# Editing a nanobody against a RelE/ParE family toxin

The target is a bacterial toxin of the RelE/ParE family, part of a type II toxin-antitoxin system.

Target sequence: MKPLRFVGSSLDDLRSMPATVRHALGIELMTVQYGGEPRDFKPMKAVGADAYEIRYRDIHGAFRVIYVARLADAVYVLHAFQKKTQKTPKSDIDLAARRYKSIGE

Starting nanobody: QVKLEESGGGLVQAGRSLRLSCAASEHLDDPYAMGWFRQAPGKERESVAVIIDLFGLTSYADSVKGRFTISRDNAKKTLYLQMNSLKPEDTAVYYCAARDIEASGYDSWGQGTQVTVSS

Co-folded model of the target and the binder:
């Protein structure tokens, strides 16, 4: 099972979410750590190669986690946020893309 | 410097239960994960149970699922391992460990407590 690594403020952003949301996202992240696929996810090509977005929704709203799992040493959590619109905002995509580049350096 | 101290080990008959405790000798910063590990003679140390407070998640080795329960008392900052239906195969030195958020692995370890399960 690969460890998680949190890039930038992604850990603090997760900490700010409701406990039920953190629990649900944690289940999906643990699935990824074992080499499985989340229940609802999509590729995030604008972020980088092999970047993906976990999608989750409940009574608190729609939540997203952008991650990279292909690296051998860890699953990298690039960005966690609550989505306010139908599409992921460009600012969230750009932040995740900057953090994606930082894990290669 | 933080030290972890395990207690509650001993000799017990198969089928019986033990409860291990892990206390910090000094204040711990909010760790990302805490866990119990064990090492039998001549074997590699293995993960037994892990708790991740951020997600309210626990994870168990397949060999202990349904028998062992990890828990944490937030007020006391104490980690527990309830070990039910013990088997001779559970005989090992049990270690408590903590992982800080910025660590690449578990960077705080206890000295270990011996658990011996007789048939």
């Amino acid at each position: 099972m690969k460890p998680l690594r949190f890039v930038g403020s992604s850990l603090d952003d997760l900490r700010s979410m409701p406990a039920t949301v953190r629990h649900a996202l944690g289940i999906e992240l643990m699935t990824v750590q074992y080499g499985g696929e989340p229940r609802d996810f999509k590729p995030m090509k604008a972020v980088g190669a092999d970047a993906y977005e976990i999608r989750y929704r409940d009574i608190h709203g729609a939540f997203r986690v952008i991650y990279v799992a292909r690296l051998a040493d860890a699953v990298y959590v690039l960005h966690a946020f609550q989505k306010k619109t139908q599409k992921t905002p460009k600012s969230d995509i750009d932040l995740a893309a900057r953090r994606y580049k930082s894990i290669g350096e | 410097q933080v030290k972890l101290e395990e207690s509650g080990g001993g000799l017990v008959q198969a089928g019986r239960s033990l409860r291990l405790s892990c206390a910090a000798s000094e204040h711990l910063d909010d760790p990302y994960a805490m866990g119990w590990f064990r090492q039998a003679p001549g074997k590699e140390r293995e993960s037994v149970a892990v708790i991740i407070d951020l997600f309210g998640l626990t994870s168990y080795a397949d060999s202990v699922k349904g028998r062992f329960t990890i828990s944490r008392d937030n007020a006391k900052k104490t980690l527990y391992l309830q070990m039910n239906s013990l088997k001779p195969e559970d005989t090992a030195v049990y270690y408590c460990a903590a992982r800080d958020i910025e660590a690449s692995g578990y960077d705080s370890w206890g000295q270990g407590t011996q658990v011996t399960v007789s048939s």

The site spans the target's N-terminal strand (Leu4 to Phe6) and a helical surface running from Leu11 to Met30. Numbering is sequential along each chain, not by an antibody scheme. All structures and outcomes here are computed predictions, not laboratory measurements. Each trial edits the parent, the best nanobody so far, and is compared with it.

## Trial 1: I101L

Ile101 in CDR3 rests against target Phe6 and Leu11. With leucine there, the design ranks lower and the parent stays. The variant has no reliable pose, so a poorer fit of the shifted branch is only a guess.

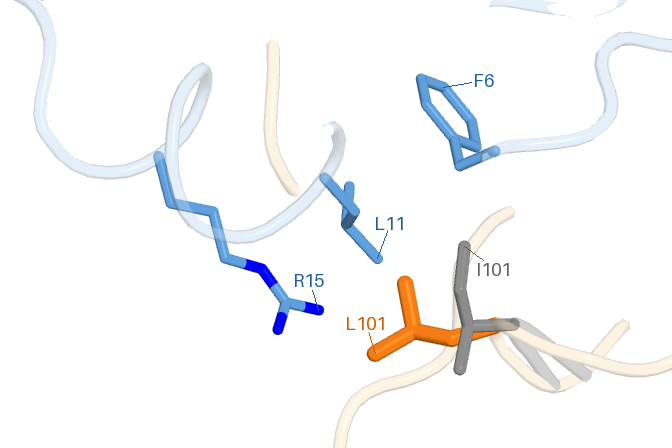
I101L near target Phe6, Leu11 and Arg15, with the variant overlaid on the parent's pose (old side chain gray, new orange, target residues blue). The close-ups each come from a single predicted structure, whose polar contacts are dashed; the text goes by what most predictions agree on, which may be fewer bonds.

## Trial 2: R99E

Arg99 in CDR3 hydrogen-bonds to the backbone of target Leu4, close to the like charge of target Arg5. Glutamate is predicted to weaken binding greatly and is dropped. No dependable pose emerges. Losing the hydrogen-bond donor may outweigh any relief of repulsion.

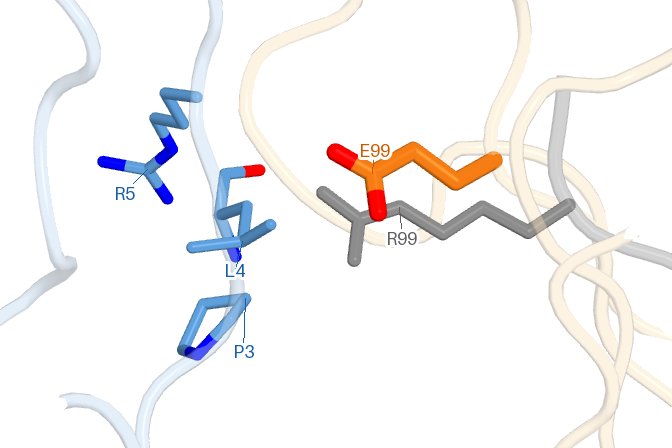
R99E beside target Pro3, Leu4 and Arg5.

## Trial 3: G56L and I101L

Gly56 in CDR2 makes a backbone hydrogen bond to target His23, while Ile101 contacts target Phe6 and Leu11. The double variant is a better predicted binder and becomes the parent.

Leu56 keeps that bond and adds packing against target Ala19 and Arg22, and neighboring Leu57 gains contact with target His23. Leu101 now forms a backbone-to-backbone hydrogen bond with target Leu4. Since I101L alone ranks lower, the added surface at 56 is a plausible source of the gain, though the edits may depend on each other.

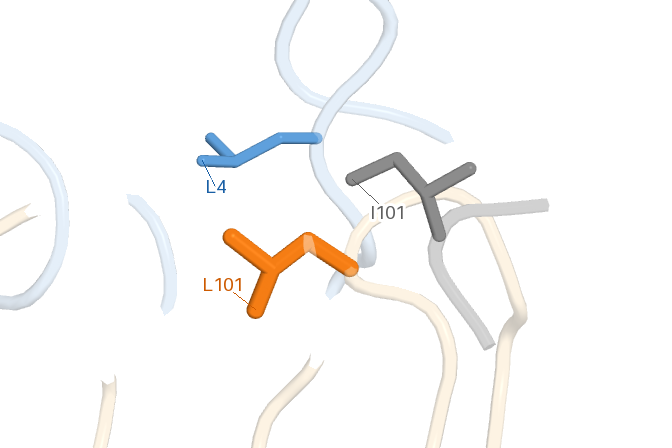
I101L beside target Leu4, with the old binder overlaid on the new pose.

## Trial 4: S104R

Ser104 in CDR3 grazes target Pro3. The arginine variant is expected to be a much weaker binder and is set aside. Arg104 lies near target Arg5, where bulk and charge repulsion could both be costly.

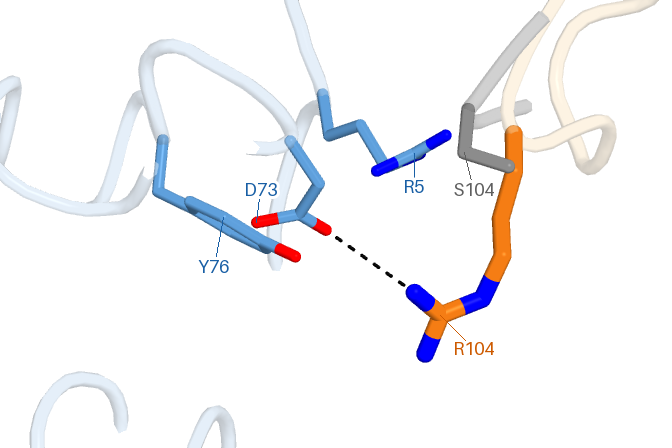
S104R with target Arg5, Asp73 and Tyr76, the old binder overlaid on the new pose.

## Trial 5: L57I

Leu57 in CDR2 lies against target His23, Gly26, Ile27 and Met30. Isoleucine is expected to enhance affinity and is carried forward. It keeps all these contacts except His23. Its branch near the backbone may suit the helix surface or steady the loop, but the contacts alone do not explain the gain.

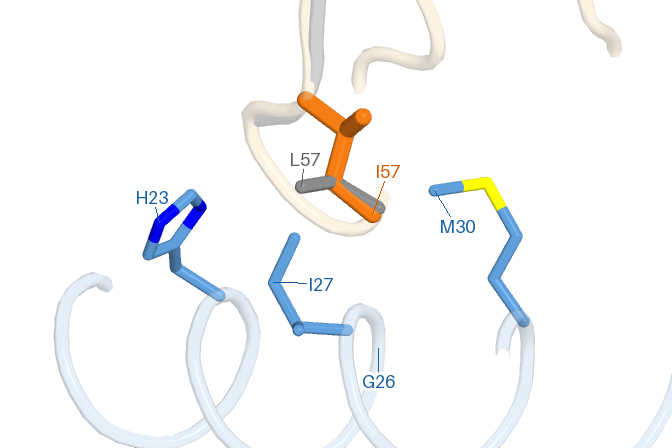
L57I against target His23, Gly26, Ile27 and Met30.

## Trial 6: L54V and E102L

Leu54 in CDR2 contacts target Leu11 and Arg15, and its backbone hydrogen-bonds to target Arg22. Glu102 in CDR3 lies along target Arg5 and Phe6, bonding to the Phe6 backbone. Editing both ranks far lower, and the parent stands.

The pose is uncertain. Valine has less reach, and leucine lacks glutamate's hydrogen-bonding group, so either edit could be responsible.

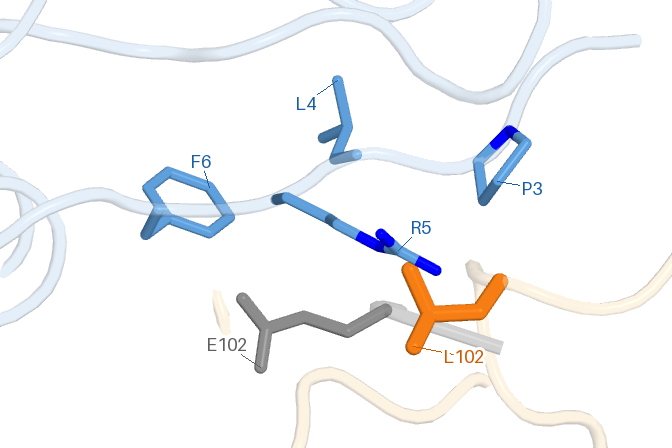
E102L beside target Pro3, Leu4, Arg5 and Phe6.

## Trial 7: I57F and L101Y

Ile57 covers target Gly26, Ile27 and Met30, and Leu101 has its backbone bond to target Leu4. The aromatic pair gives a poorer predicted binder and is not kept.

Phe57 loses target Gly26, while Tyr101 contacts target Phe6 and Leu11 in place of the backbone bond. Binder Tyr32 gains target Leu4 and Gln33, but binder Glu102 loses Phe6 and binder Pro31 loses Leu11. The rings may displace neighboring contacts, though neither is tested alone.

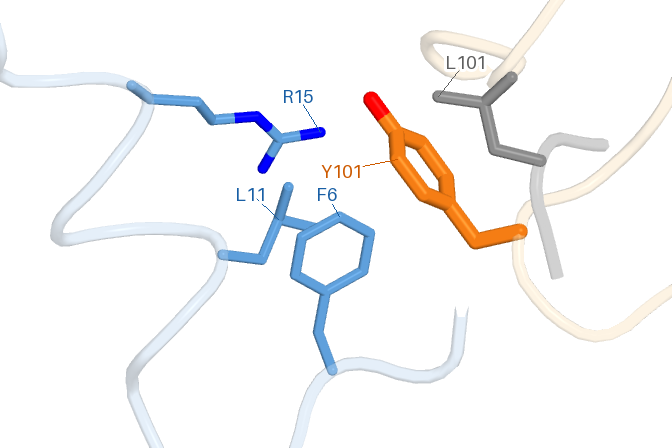
L101Y with target Phe6, Leu11 and Arg15.

## Trial 8: L56F and S104L

Leu56 sits against target Ala19 and Arg22, and Ser104 brushes target Pro3. Together the edits are expected to reduce affinity sharply, so the parent stays.

Phe56 keeps leucine's contacts, and Leu104 only skims target Pro3 and Arg5. Despite some new contacts elsewhere, binder Leu101 and Glu102 lose their hydrogen bonds to the target strand, and binder Pro31 loses target Leu11. Bulk at 104 may unseat CDR3, but Phe56 could also contribute.

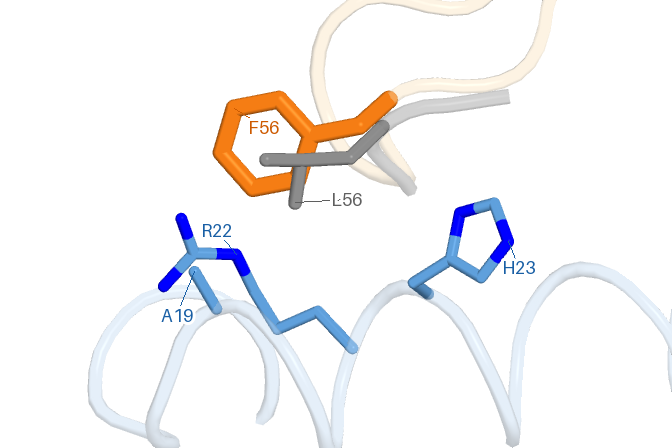
L56F against target Ala19, Arg22 and His23.

## Trial 9: S104R

Ser104, still lightly touching target Pro3, changes to arginine in the parent that now carries Ile57. The variant ranks far lower and is discarded.

This time Arg104 grazes target Met1, Pro3, Ala72 and Asp73. The same strand hydrogen bonds and Pro31 contact disappear as in trial 8. Size may therefore be a more general problem here than repulsion from target Arg5.

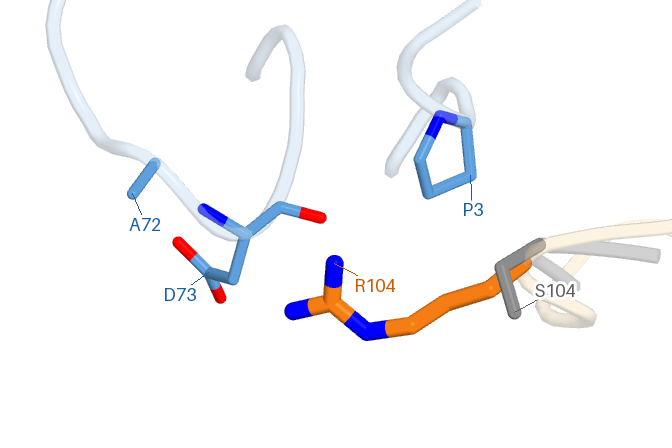
S104R near target Pro3, Ala72 and Asp73.

## Trial 10: L54P

Leu54 contacts target Leu11 and Arg15, with a backbone bond to target Arg22. Proline makes a far poorer predicted binder and is rejected. No pose can be trusted, but proline probably removes nonpolar reach and may distort CDR2.

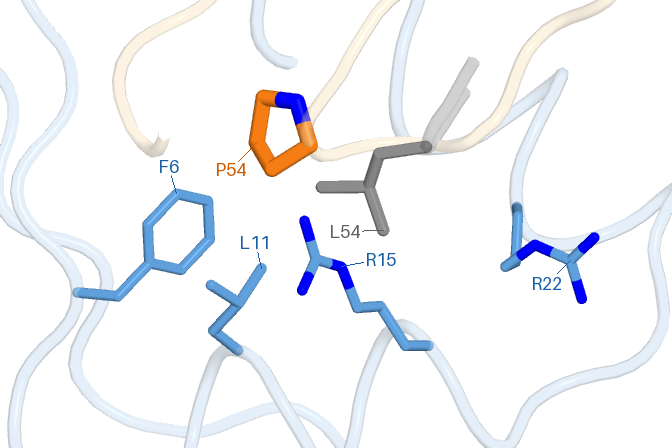
L54P with target Phe6, Leu11, Arg15 and Arg22.

## Trial 11: L54E

The same Leu54, beside target Leu11 and Arg15, becomes glutamate. This is predicted to weaken binding substantially, and leucine stays. The placement is again unresolved. Despite the nearby target arginines, the trials at 54 suggest a need for leucine's nonpolar shape.

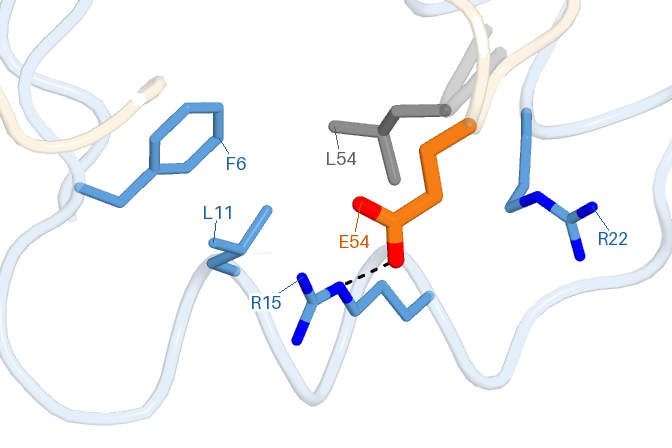
L54E with target Phe6, Leu11, Arg15 and Arg22.

## Trial 12: F55V

Phe55 in CDR2 nestles against target Leu4, Gly26 and Leu29, and its backbone bonds to target His23. The valine variant is expected to be a much weaker binder and is dropped. It has no convincing pose. Valine is probably too small to fill the hydrophobic space between strand and helix.

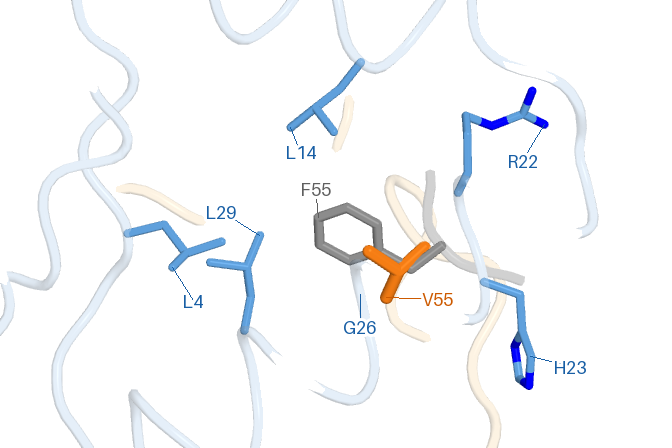
F55V among target Leu4, Leu14, Arg22, His23, Gly26 and Leu29, with the variant overlaid on the parent's pose.

## Trial 13: P31A

Pro31 in CDR1 touches target Leu11. Alanine is predicted to strengthen binding greatly, and this variant becomes the parent.

Ala31 keeps the Leu11 contact, and binder Asp29 gains a salt bridge with target Arg15. Removing proline's ring probably lets the loop bring that aspartate into range.

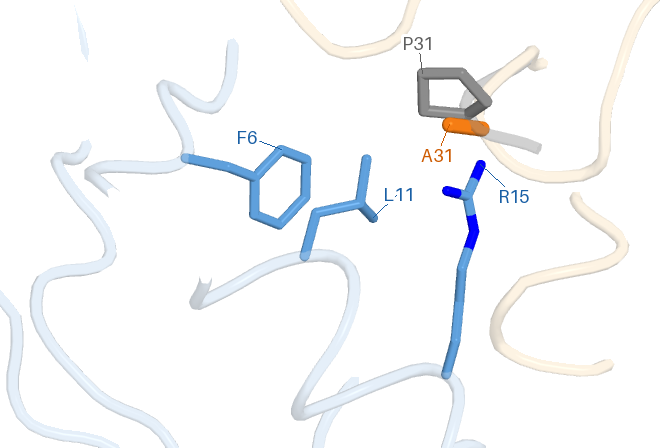
P31A near target Phe6, Leu11 and Arg15.

## Trial 14: R99W

In this parent, Arg99 makes only glancing contact with target Met1. Tryptophan ranks far lower and is not adopted.

Trp99 rests on target Pro3, and binder Tyr32 and Leu54 gain contacts, but binder Asp29 and Asp30 both lose their salt bridges to target Arg15. As glutamate also ranks far lower here, arginine may help position the loops in ways its direct contacts do not reveal.

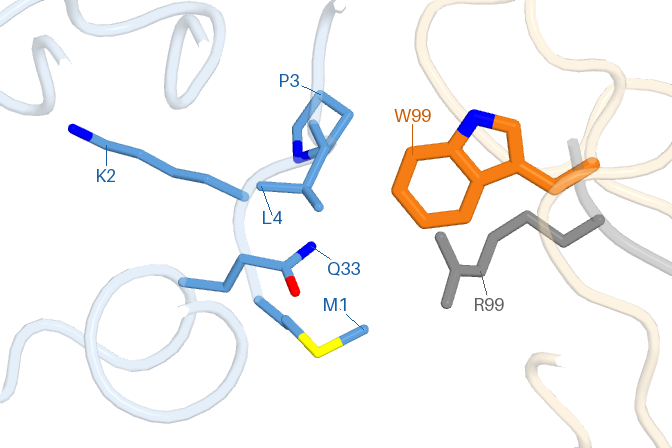
R99W with target Met1, Lys2, Pro3, Leu4 and Gln33.

## Trial 15: L101S and S104E

Leu101 bonds to the backbone of target Leu4, and Ser104 now rests against target Pro3. The polar pair is expected to reduce affinity severely, leaving the parent in place. No reliable pose results. Lost nonpolar bulk at 101 or added size at 104 could be the cause.

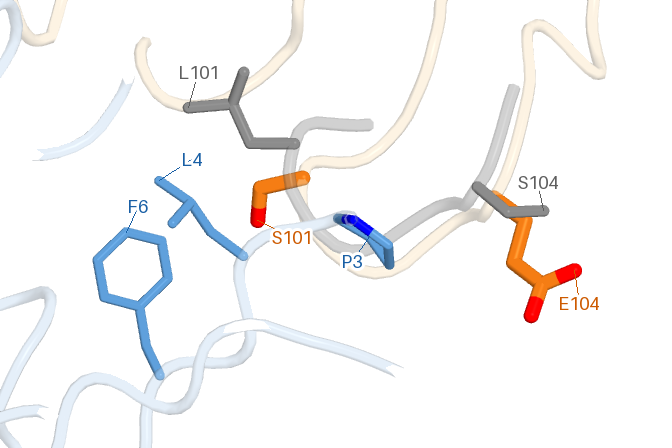
L101S and S104E near target Pro3, Leu4 and Phe6.

## Trial 16: D29E

Asp29 in CDR1 forms a salt bridge with target Arg15. Glutamate gives a much poorer predicted binder and is set aside. Glu29 holds no consistent target contact, and binder Ser104 loses target Pro3. With charge unchanged, the bridge appears to depend on aspartate's shorter length.

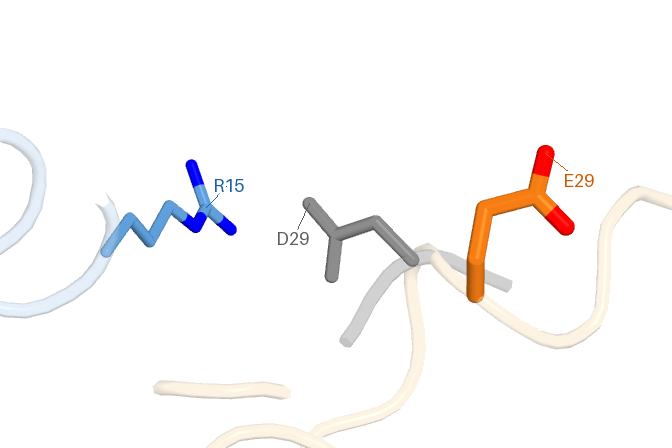
D29E beside target Arg15.

## Trial 17: L101V

Leu101, with its backbone bond to target Leu4, is shortened to valine. The variant ranks far lower, and the parent stays.

Val101 only skims target Leu4, Phe6 and Leu11, without that bond. Binder Asp30 loses its packing against target Arg15, and binder Ala31 loses target Leu11. Leucine's shape may help seat both CDR3 and CDR1.

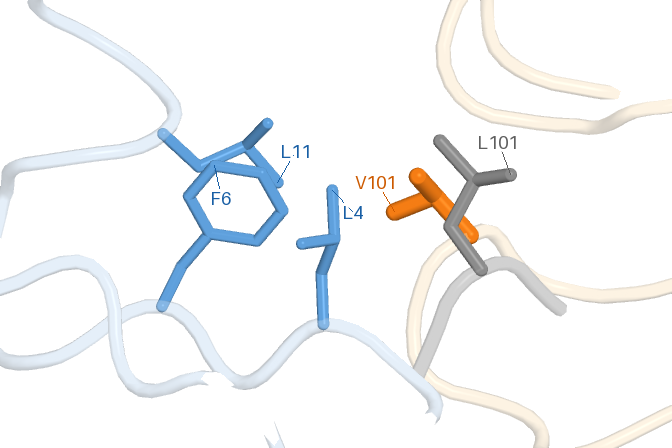
L101V with target Leu4, Phe6 and Leu11.

## The best design and what the target wants

The best design comes from trial 13 and carries P31A, G56L, L57I and I101L. It ranks far higher than the start, and its interface is predicted with confidence.

Final nanobody: QVKLEESGGGLVQAGRSLRLSCAASEHLDDAYAMGWFRQAPGKERESVAVIIDLFLITSYADSVKGRFTISRDNAKKTLYLQMNSLKPEDTAVYYCAARDLEASGYDSWGQGTQVTVSS

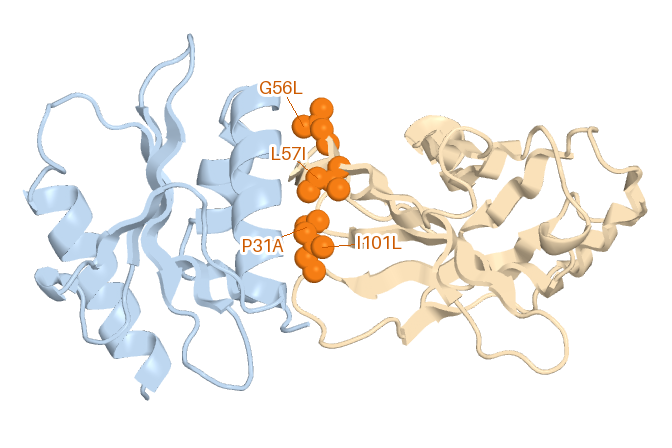
The final complex, with the target pale blue, the binder pale orange and side chains that differ from the start as orange spheres.

The predictions favor a hydrophobic CDR2. Binder Leu54 covers target Leu11 and Arg15, Phe55 fills the space by target Leu4, Leu14, Gly26 and Leu29, and Leu56 and Ile57 follow the helix from target Ala19 to Met30. Backbone hydrogen bonds to target Arg22 and His23 support this patch.

In CDR1, they favor aspartates at 29 and 30 to pair with target Arg15, and alanine over proline at 31. In CDR3, they favor Leu101, given the other retained edits, and Glu102 hydrogen-bonding to the target strand, with arginine kept at 99 and a small serine at 104.

The predictions disfavor proline or glutamate at 54, valine at 55 or 101, glutamate at 29, glutamate or tryptophan at 99, and arginine at 104. Aromatic rings at 56, 57 and 101 also accompany lower ranks, though only in paired edits.